# Substitutions in an antibody Fv directed at an Actinomadura sulfotransferase family protein

Target sequence, possibly a single domain: MNGLARSGTSTLIKRLLNGLQADFPGWSIARECSGRWVAKRCGWGALYGQSAAELRNRLDRFTGSEDAR

Starting Fv: VH: QVQLQQSGPELEKPGASVKISCKASGYTFTRSAYNWVKQSHGKSLEWIGLITSSGSFISYNQKFRGKATLTVDKSSSTAYMDLLSLTSEDSAVYFCARKDLKDDEAEYWGSGTPVTVSS VL: DIELTQSPAIMSASPGEKVTMTCSASSSVEHVHWYQQKSGTSPKRWIYDTSKLASGVPGRFSGSGSGNSYSLTISSVEAEDDATYYCQQALDFPFTFGSGTKVEIK

Computed backbone of the complex, before any changes:
């Protein structure tokens, strides 16, 4: 099931990237070739995660959302 | 309009600890972060770390792990840095600097806290 | 850690001269930021995002560069420009500063 799994994984990754980018518009969000997720904001450093969910948690903690987006 | 007032100069003996404060005034309610910077006499600037105003995110320069501890008191809009187990190498001026997430162009600096550790 | 190397460490200039200082990064940093520090004072952000002047900074200052090579230029120095200038990267933790360029006005 390699082709199907890879195709589904790629679509899921694109959706997750788009979601993160929409929720954190001041940040540049990417997934590196290694599979590491990264968010960069000029002057504010870079945040890393092993998954989209981990990166989102760090983005939420960093931005100090007012307990709600 | 944000002003950062740092605590006054410290003179300490080796092995002591010191707590430096950085109080923000003119601050209403913003998401921000405090950076702490060390400057030894006649030397360059060293970044110690960053703490968000909520305290929910902290990043340390690994060189200062175990030496510096960053905290915030949200109710008084004050950031703190504890320096532990002081040596003469810790003698420096320590600056706090604050940036707001809503205004990337705004950056405010305290006047610095000199720390002198007697040899 | 991303290391920033500034050159020269010290320079002298007469009023009206053009001066240029450089900041070289050990890896690509997208932008550098420049701080001016006068003796006995805190640093002031002077140029941010490589080329944008902070509020109140005279137009004789400019910044340029990309990747790992950046510069700050003063087109015609004035006595008030006597200071040390530091570059900084804030792309990744830990943030790092260059060792500074001290500009002495004759």
């Amino acid at each position: 099931m390699n082709g199907l799994a890879r195709s589904g994984t790629s679509t899921l990754i694109k959706r997750l990237l788009n979601g993160l980018q929409a929720d954190f518009p001041g940040w540049s969000i990417a997934r590196e070739c290694s599979g590491r997720w990264v968010a960069k904001r000029c002057g504010w450093g870079a945040l890393y995660g092993q998954s989209a969910a981990e990166l989102r948690n760090r983005l939420d903690r960093f931005t100090g959302s007012e307990d709600a987006r | 309009q944000v002003q950062l007032q740092q605590s006054g100069p410290e003179l300490e003996k080796p092995g002591a600890s010191v707590k430096i404060s950085c109080k923000a005034s003119g601050y209403t309610f913003t998401r921000s972060a405090y950076n702490w910077v060390k400057q030894s006499h006649g030397k360059s600037l060293e970044w110690i770390g960053l703490i968000t105003s909520s305290g929910s995110f902290i990043s340390y320069n690994q060189k200062f792990r175990g030496k510096a501890t960053l905290t915030v008191d949200k109710s008084s809009s004050t950031a703190y840095m504890d320096l532990l187990s002081l040596t003469s190498e810790d003698s420096a001026v320590y600056f706090c600097a604050r940036k707001d997430l809503k205004d990337d162009e705004a950056e405010y600096w305290g006047s610095g806290t000199p720390v002198t550790v007697s040899s | 850690d991303i290391e920033l190397t500034q050159s020269p460490a010290i320079m002298s200039a007469s009023p009206g001269e053009k001066v240029t200082m450089t900041c070289s990064a050990s890896s690509s940093v997208e932008h550098v930021h420049w701080y001016q520090q006068k003796s006995g004072t805190s640093p002031k952000r002077w140029i941010y995002d490589t080329s944008k002047l902070a509020s109140g900074v005279p137009g004789r200052f400019s910044g340029s560069g990309s990747g790992n090579s950046y510069s700050l230029t003063i087109s015609s120095v004035e006595a008030e420009d006597d200071a040390t200038y530091y570059c900084q990267q804030a792309l990744d933790f830990p943030f790092t500063f260059g060792s500074g360029t001290k500009v002495e006005i004759k």

The site comprised strand residues Lys40, Arg41 and Trp44 to Tyr48, the Cys42–Gly43 loop, and a largely helical stretch from Arg58 to Asp67. Antibody residues are labelled heavy or light and numbered sequentially along each chain; unlabelled residues belong to the target. All structures and binding outcomes were computed by a predictive model, not measured. Each variant was built on, and compared with, the best design so far, the incumbent.

## Variant 1

Aspartate was put in place of light Leu91, which packed against Lys40 and made a backbone hydrogen bond with Ala46. Predicted affinity rose, and this variant became the incumbent. The backbone bond survived, but the packing and a salt bridge from light Glu30 to Lys40 disappeared, so the contacts did not explain the gain.

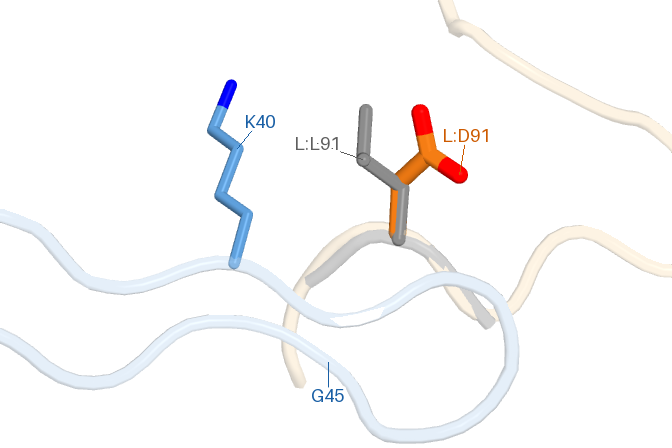
Aspartate in place of light Leu91 near Lys40 and Gly45, with old side chains gray, new ones orange and target residues blue. Each close-up shows one of several predicted models, with close polar atoms joined by dashes; the description keeps to bonds found in a majority of the models.

## Variant 2

Methionine replaced heavy Ala33, which lay against Trp44. Valine, leucine and serine replaced light Asp49, Asp91 and Asp92, which respectively grazed Cys42, bonded to the Ala46 backbone and hydrogen-bonded to Tyr48. The combination was predicted to be severely damaging. No reliable binding geometry emerged, leaving the cause unresolved.

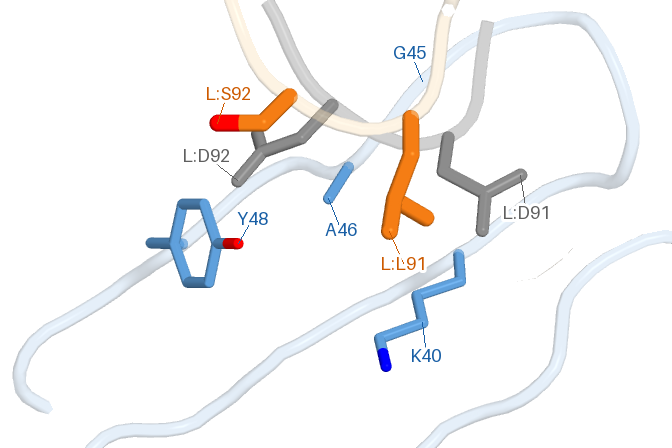
Light Leu91 and Ser92 with Lys40, Gly45, Ala46 and Tyr48.

## Variant 3

Asparagine replaced heavy Arg31, a salt-bridge partner of Glu66, and glycine replaced heavy Thr52, which touched Phe62. Phenylalanine replaced heavy Leu101, which packed against Arg41, Trp44, Phe62 and Thr63, and light Asp91, beside Ala46, reverted to leucine. Predicted affinity fell sharply. The model could not place the antibody with confidence, so no substitution could be singled out.

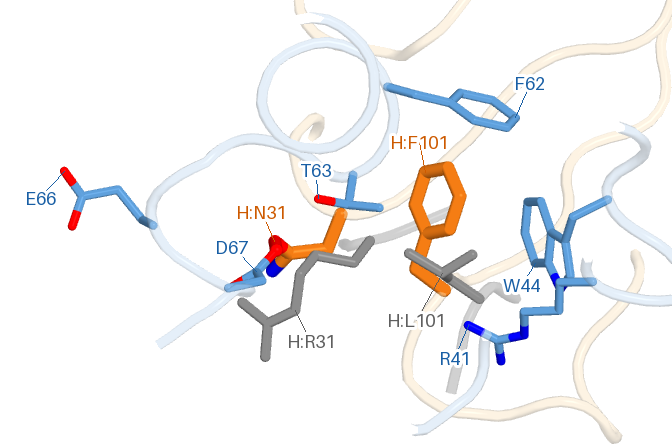
Heavy Phe101 and Asn31 with Arg41, Trp44, Phe62, Thr63 and Glu66.

## Variant 4

This variant had valine in place of heavy Leu101 and serine in place of heavy Asp104, both of which contacted Arg41. The pair was predicted to destabilize the complex greatly. Valine kept the backbone bond to Arg41 but packed only against Trp44, probably being too short to reach further. Serine lost the aspartate's salt bridge, which may also have contributed.

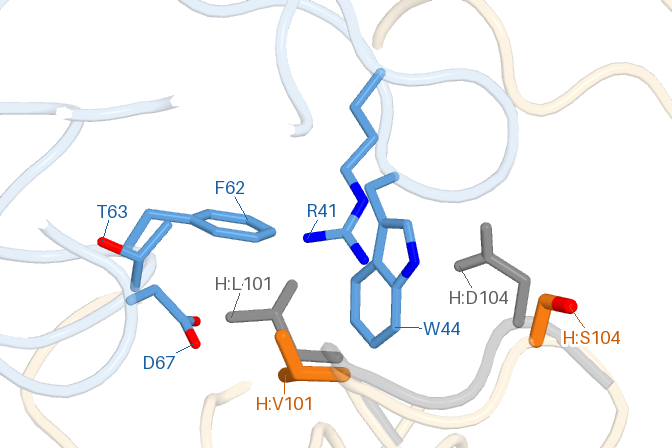
Heavy Val101 and Ser104 with Arg41, Trp44, Phe62 and Thr63.

## Variant 5

Serine alone replaced heavy Arg31, the partner of Glu66. The substitution was predicted to be tolerated, with about the same affinity, and the incumbent stayed. Serine still touched Glu66 and hydrogen-bonded to its backbone, suggesting that a neutral polar contact could stand in for this salt bridge.

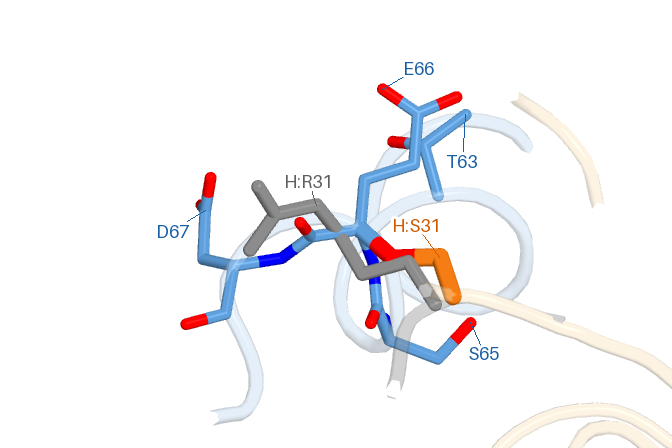
Heavy Ser31 with Thr63, Ser65, Glu66 and Asp67.

## Variant 6

Aspartate replaced heavy Thr52, beside Phe62, and isoleucine replaced heavy Phe57, which covered Leu47, Arg61 and Phe62. Leucine and serine replaced light Asp49 and Asp91, near Cys42 and Ala46. Predicted affinity was far lower, and the binding mode was uncertain. Introducing charge and removing a ring at a hydrophobic patch were plausible, unproven causes.

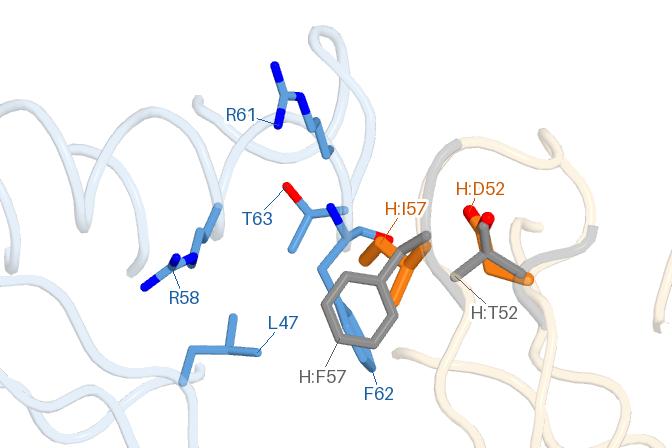
Heavy Ile57 and Asp52, overlaid on the incumbent's pose, with Leu47, Arg61 and Phe62.

## Variant 7

Glutamine replaced heavy Ser56, which hydrogen-bonded to the Arg61 backbone. Histidine replaced light Ala90, which lay against Gly43 and made a backbone bond with Gly45. Together they were predicted to be very damaging. Glutamine still touched Arg61 but lost the hydrogen bond, while histidine kept alanine's contacts. Crowding by either larger side chain was possible, though the contacts did not show it.

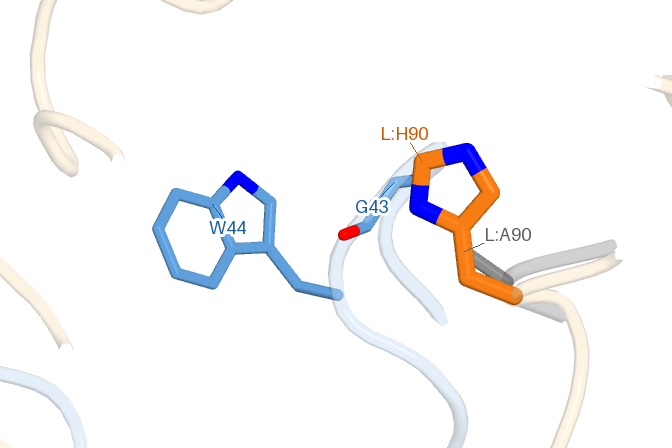
Light His90 with Gly43 and Trp44.

## Variant 8

Phenylalanine took the place of heavy Leu101, next to Trp44, and leucine that of light Phe93, which rested on Gly45. Predicted affinity dropped steeply. Heavy Phe101 packed against Trp44, Phe62 and Thr63 but no longer Arg41, and light Leu93 only brushed Ala46. Despite new contacts elsewhere, losing a flat ring over the glycine may have been costly.

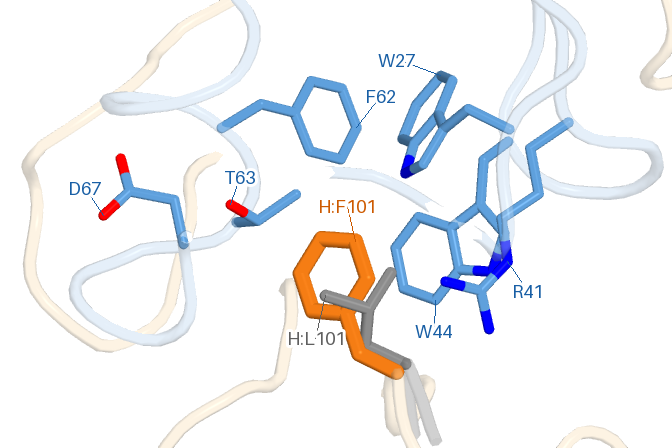
Heavy Phe101 with Arg41, Trp44, Phe62 and Thr63.

## Variant 9

Lysine replaced heavy Arg31, paired with Glu66, and serine replaced light Phe95, which packed against Trp44 and Gly45. Predicted affinity was lower. Lysine lost the salt bridge and only skimmed Thr63 and Gly64, and serine made no lasting contact. Since variant 5 had managed without that bridge, the missing ring was the likelier cause.

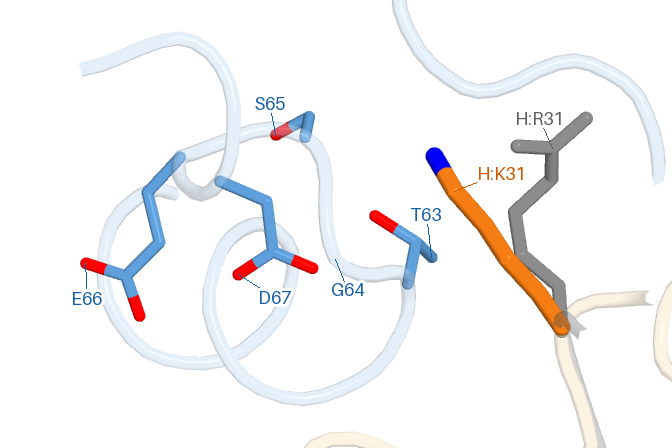
Heavy Lys31 with Thr63, Gly64, Ser65 and Glu66.

## Variant 10

Serine replaced heavy Lys99, which hydrogen-bonded to the Gly43 backbone and lay against Trp44, and also heavy Asp104, paired with Arg41. Phenylalanine replaced heavy Leu101 and tyrosine replaced light Phe95, both neighbours of Trp44. The set was predicted to destabilize the complex severely. No dependable arrangement was found, perhaps because so much around Trp44 changed at once.

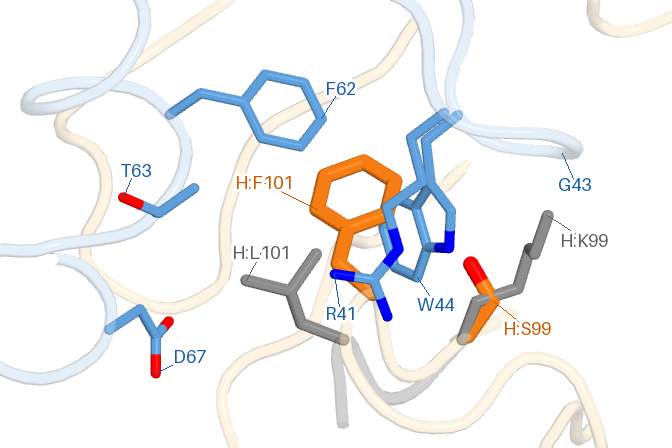
Heavy Phe101 and Ser99, overlaid on the incumbent's pose, with Arg41, Gly43 and Trp44.

## Variant 11

Glutamine replaced heavy Arg31, paired with Glu66, and leucine replaced light Asp49, at the fringe of Cys42. The pair was predicted to be advantageous, making this the incumbent. Glutamine hydrogen-bonded to the Thr63 backbone and packed against Ser65, while leucine settled against Cys42. Light Ala90 gained a backbone bond with Trp44. These gains apparently outweighed the lost salt bridges of heavy Arg31 and heavy Asp104.

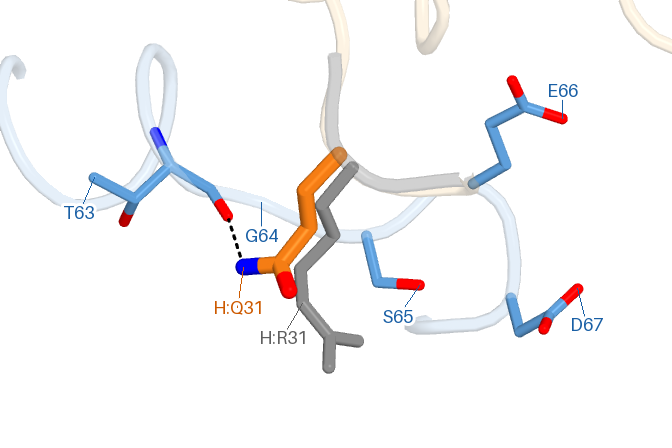
Heavy Gln31 with Thr63, Gly64, Ser65 and Glu66.

## Variant 12

Asparagine replaced heavy Gln31, bonded to Thr63, and phenylalanine replaced both heavy Leu101, beside Trp44, and light His31, beside Cys42. Serine replaced light Asp91, now only loosely touching Gly45 and Ala46. Predicted affinity fell a long way. Both new rings gained neighbours, but asparagine touched only Ala68, and light Ala90 lost its bond with Trp44. Extra packing apparently did not compensate for the lost hydrogen bonds.

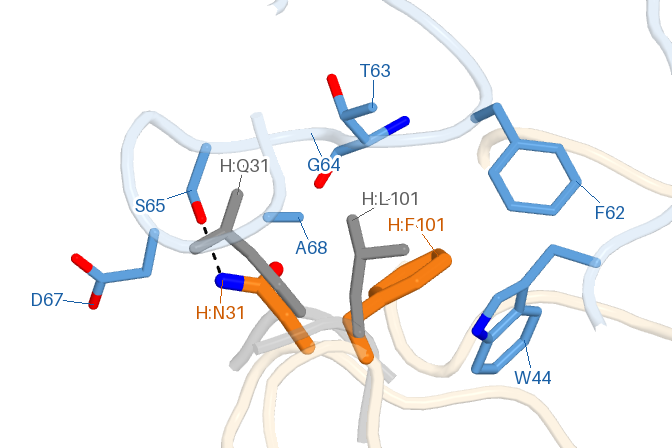
Heavy Phe101 and Asn31 with Trp44, Phe62, Thr63, Ser65 and Ala68.

## Variant 13

Valine and asparagine replaced heavy Ser53 and Arg98, which now held Glu66 by a hydrogen bond and a salt bridge. Leucine replaced heavy Phe57, over Leu47, Arg61 and Phe62, and glutamate replaced light Asp92, bonded to Tyr48. The result was predicted to be highly damaging. The model offered no trustworthy complex, although stripping Glu66 of partners was one candidate explanation.

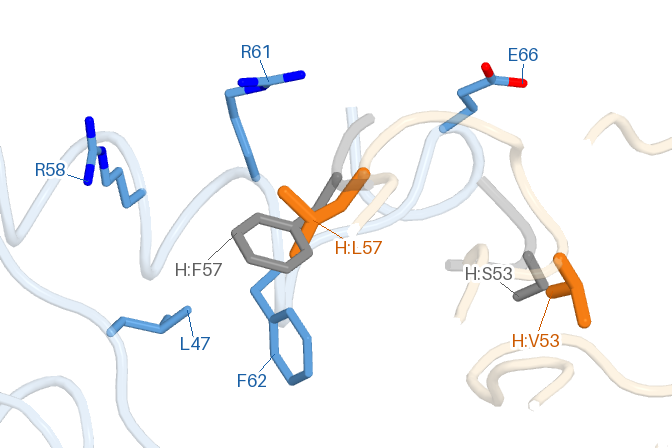
Heavy Leu57 and Val53 with Leu47, Arg61, Phe62 and Glu66.

## Variant 14

The sole substitution was aspartate in place of heavy Arg98, paired with Glu66. Predicted affinity was much lower. Aspartate made no persistent target contact. The reversal removed a salt bridge and probably set like charges near each other.

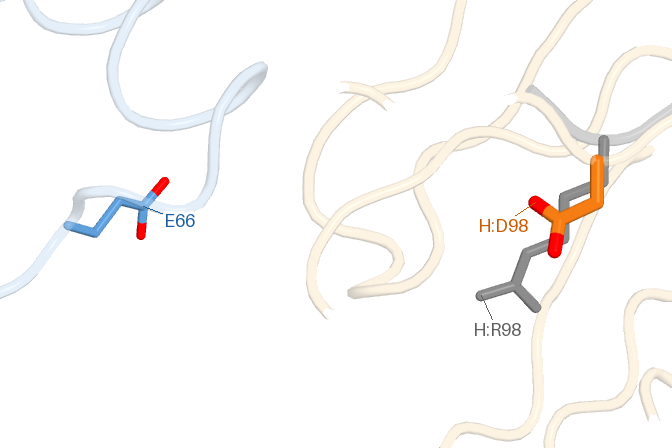
Heavy Asp98 with Glu66.

## Variant 15

Alanine replaced heavy Ser56, bonded to Arg61, and methionine replaced heavy Leu101, against Arg41, Trp44 and Thr63. Glutamate replaced both light Leu49, on Cys42, and light Asp92, on Tyr48. The combination was predicted to stabilize the complex and became the incumbent.

Methionine kept the backbone bond to Arg41 and packed against Trp44 and Phe62, perhaps helped by its flexibility. Alanine touched Arg61 without the hydrogen bond, and both glutamates kept their predecessors' contacts. Heavy Lys74, in the framework, gained a bond to the Glu66 backbone. No single substitution could be credited.

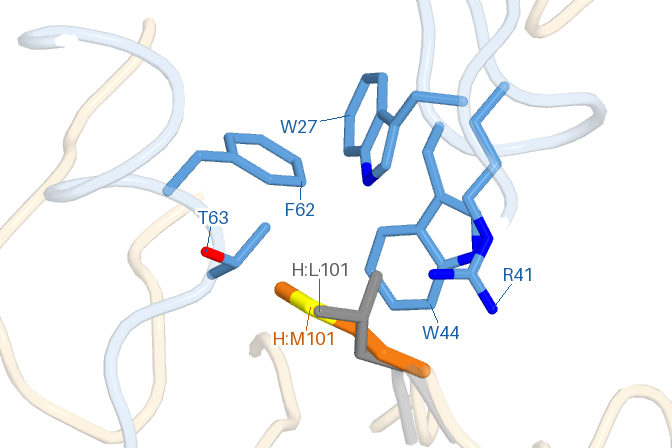
Heavy Met101 with Arg41, Trp44, Phe62 and Thr63.

## Variant 16

Glycine replaced both heavy Thr52, against Phe62, and heavy Ala56, against Arg61. Predicted affinity fell markedly. Heavy Gly56 made a backbone bond to Arg61, but heavy Gly52 lost contact, and heavy Thr30 released Ser65 and Glu66. The glycines probably loosened the loop as well as removing packing.

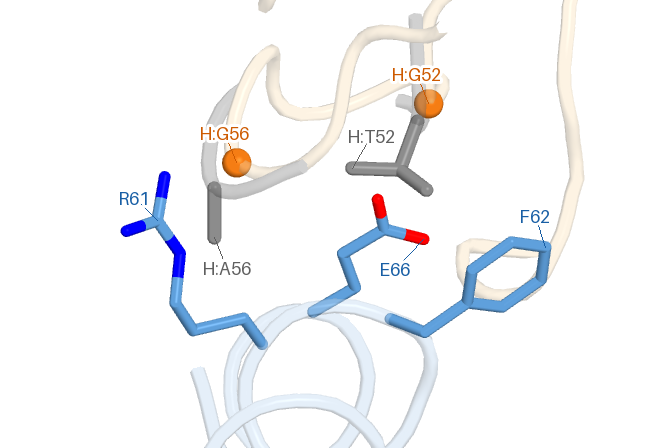
Heavy Gly56 and Gly52 with Arg61, Phe62 and Glu66.

## The resulting design

Variant 15 was the best overall, with a confidently modelled interface and far higher predicted affinity than the starting Fv. It carried heavy Gln31, Ala56 and Met101 and light Glu49, Asp91 and Glu92.

Final Fv: VH: QVQLQQSGPELEKPGASVKISCKASGYTFTQSAYNWVKQSHGKSLEWIGLITSSGAFISYNQKFRGKATLTVDKSSSTAYMDLLSLTSEDSAVYFCARKDMKDDEAEYWGSGTPVTVSS VL: DIELTQSPAIMSASPGEKVTMTCSASSSVEHVHWYQQKSGTSPKRWIYETSKLASGVPGRFSGSGSGNSYSLTISSVEAEDDATYYCQQADEFPFTFGSGTKVEIK

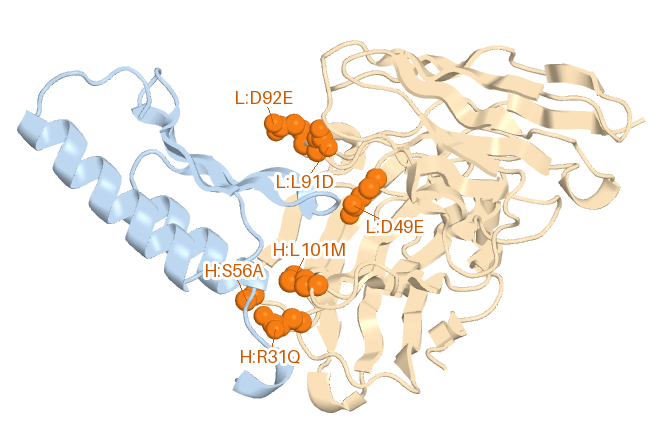
The final complex, with the target pale blue, the antibody pale orange and substituted side chains as orange spheres.

## What the target asks of a binder

The predictions favored hydrophobic cover for Trp44, Gly45, Leu47 and Phe62: aromatic rings at heavy 57 and light 93 and 95, alongside heavy Ala33, Thr52 and Lys99. Heavy 101 suited leucine or methionine. Every variant with phenylalanine or valine there fared badly, although neither was tested alone.

Along the target strand, they favored backbone hydrogen bonds from light Ala90 and Asp91 and an acidic light 92 against Tyr48. Near Thr63 to Glu66, a neutral polar heavy 31 sufficed, with glutamine in the best design. Heavy Arg98 appeared worth keeping, although its salt bridge was not among the final contacts.

The clearest thing to avoid was an acidic heavy 98. Less certainly, because the substitutions came in groups, the predictions disfavored removing the aromatic rings, pairing glycines at heavy 52 and 56, and enlarging heavy 56 and light 90 together.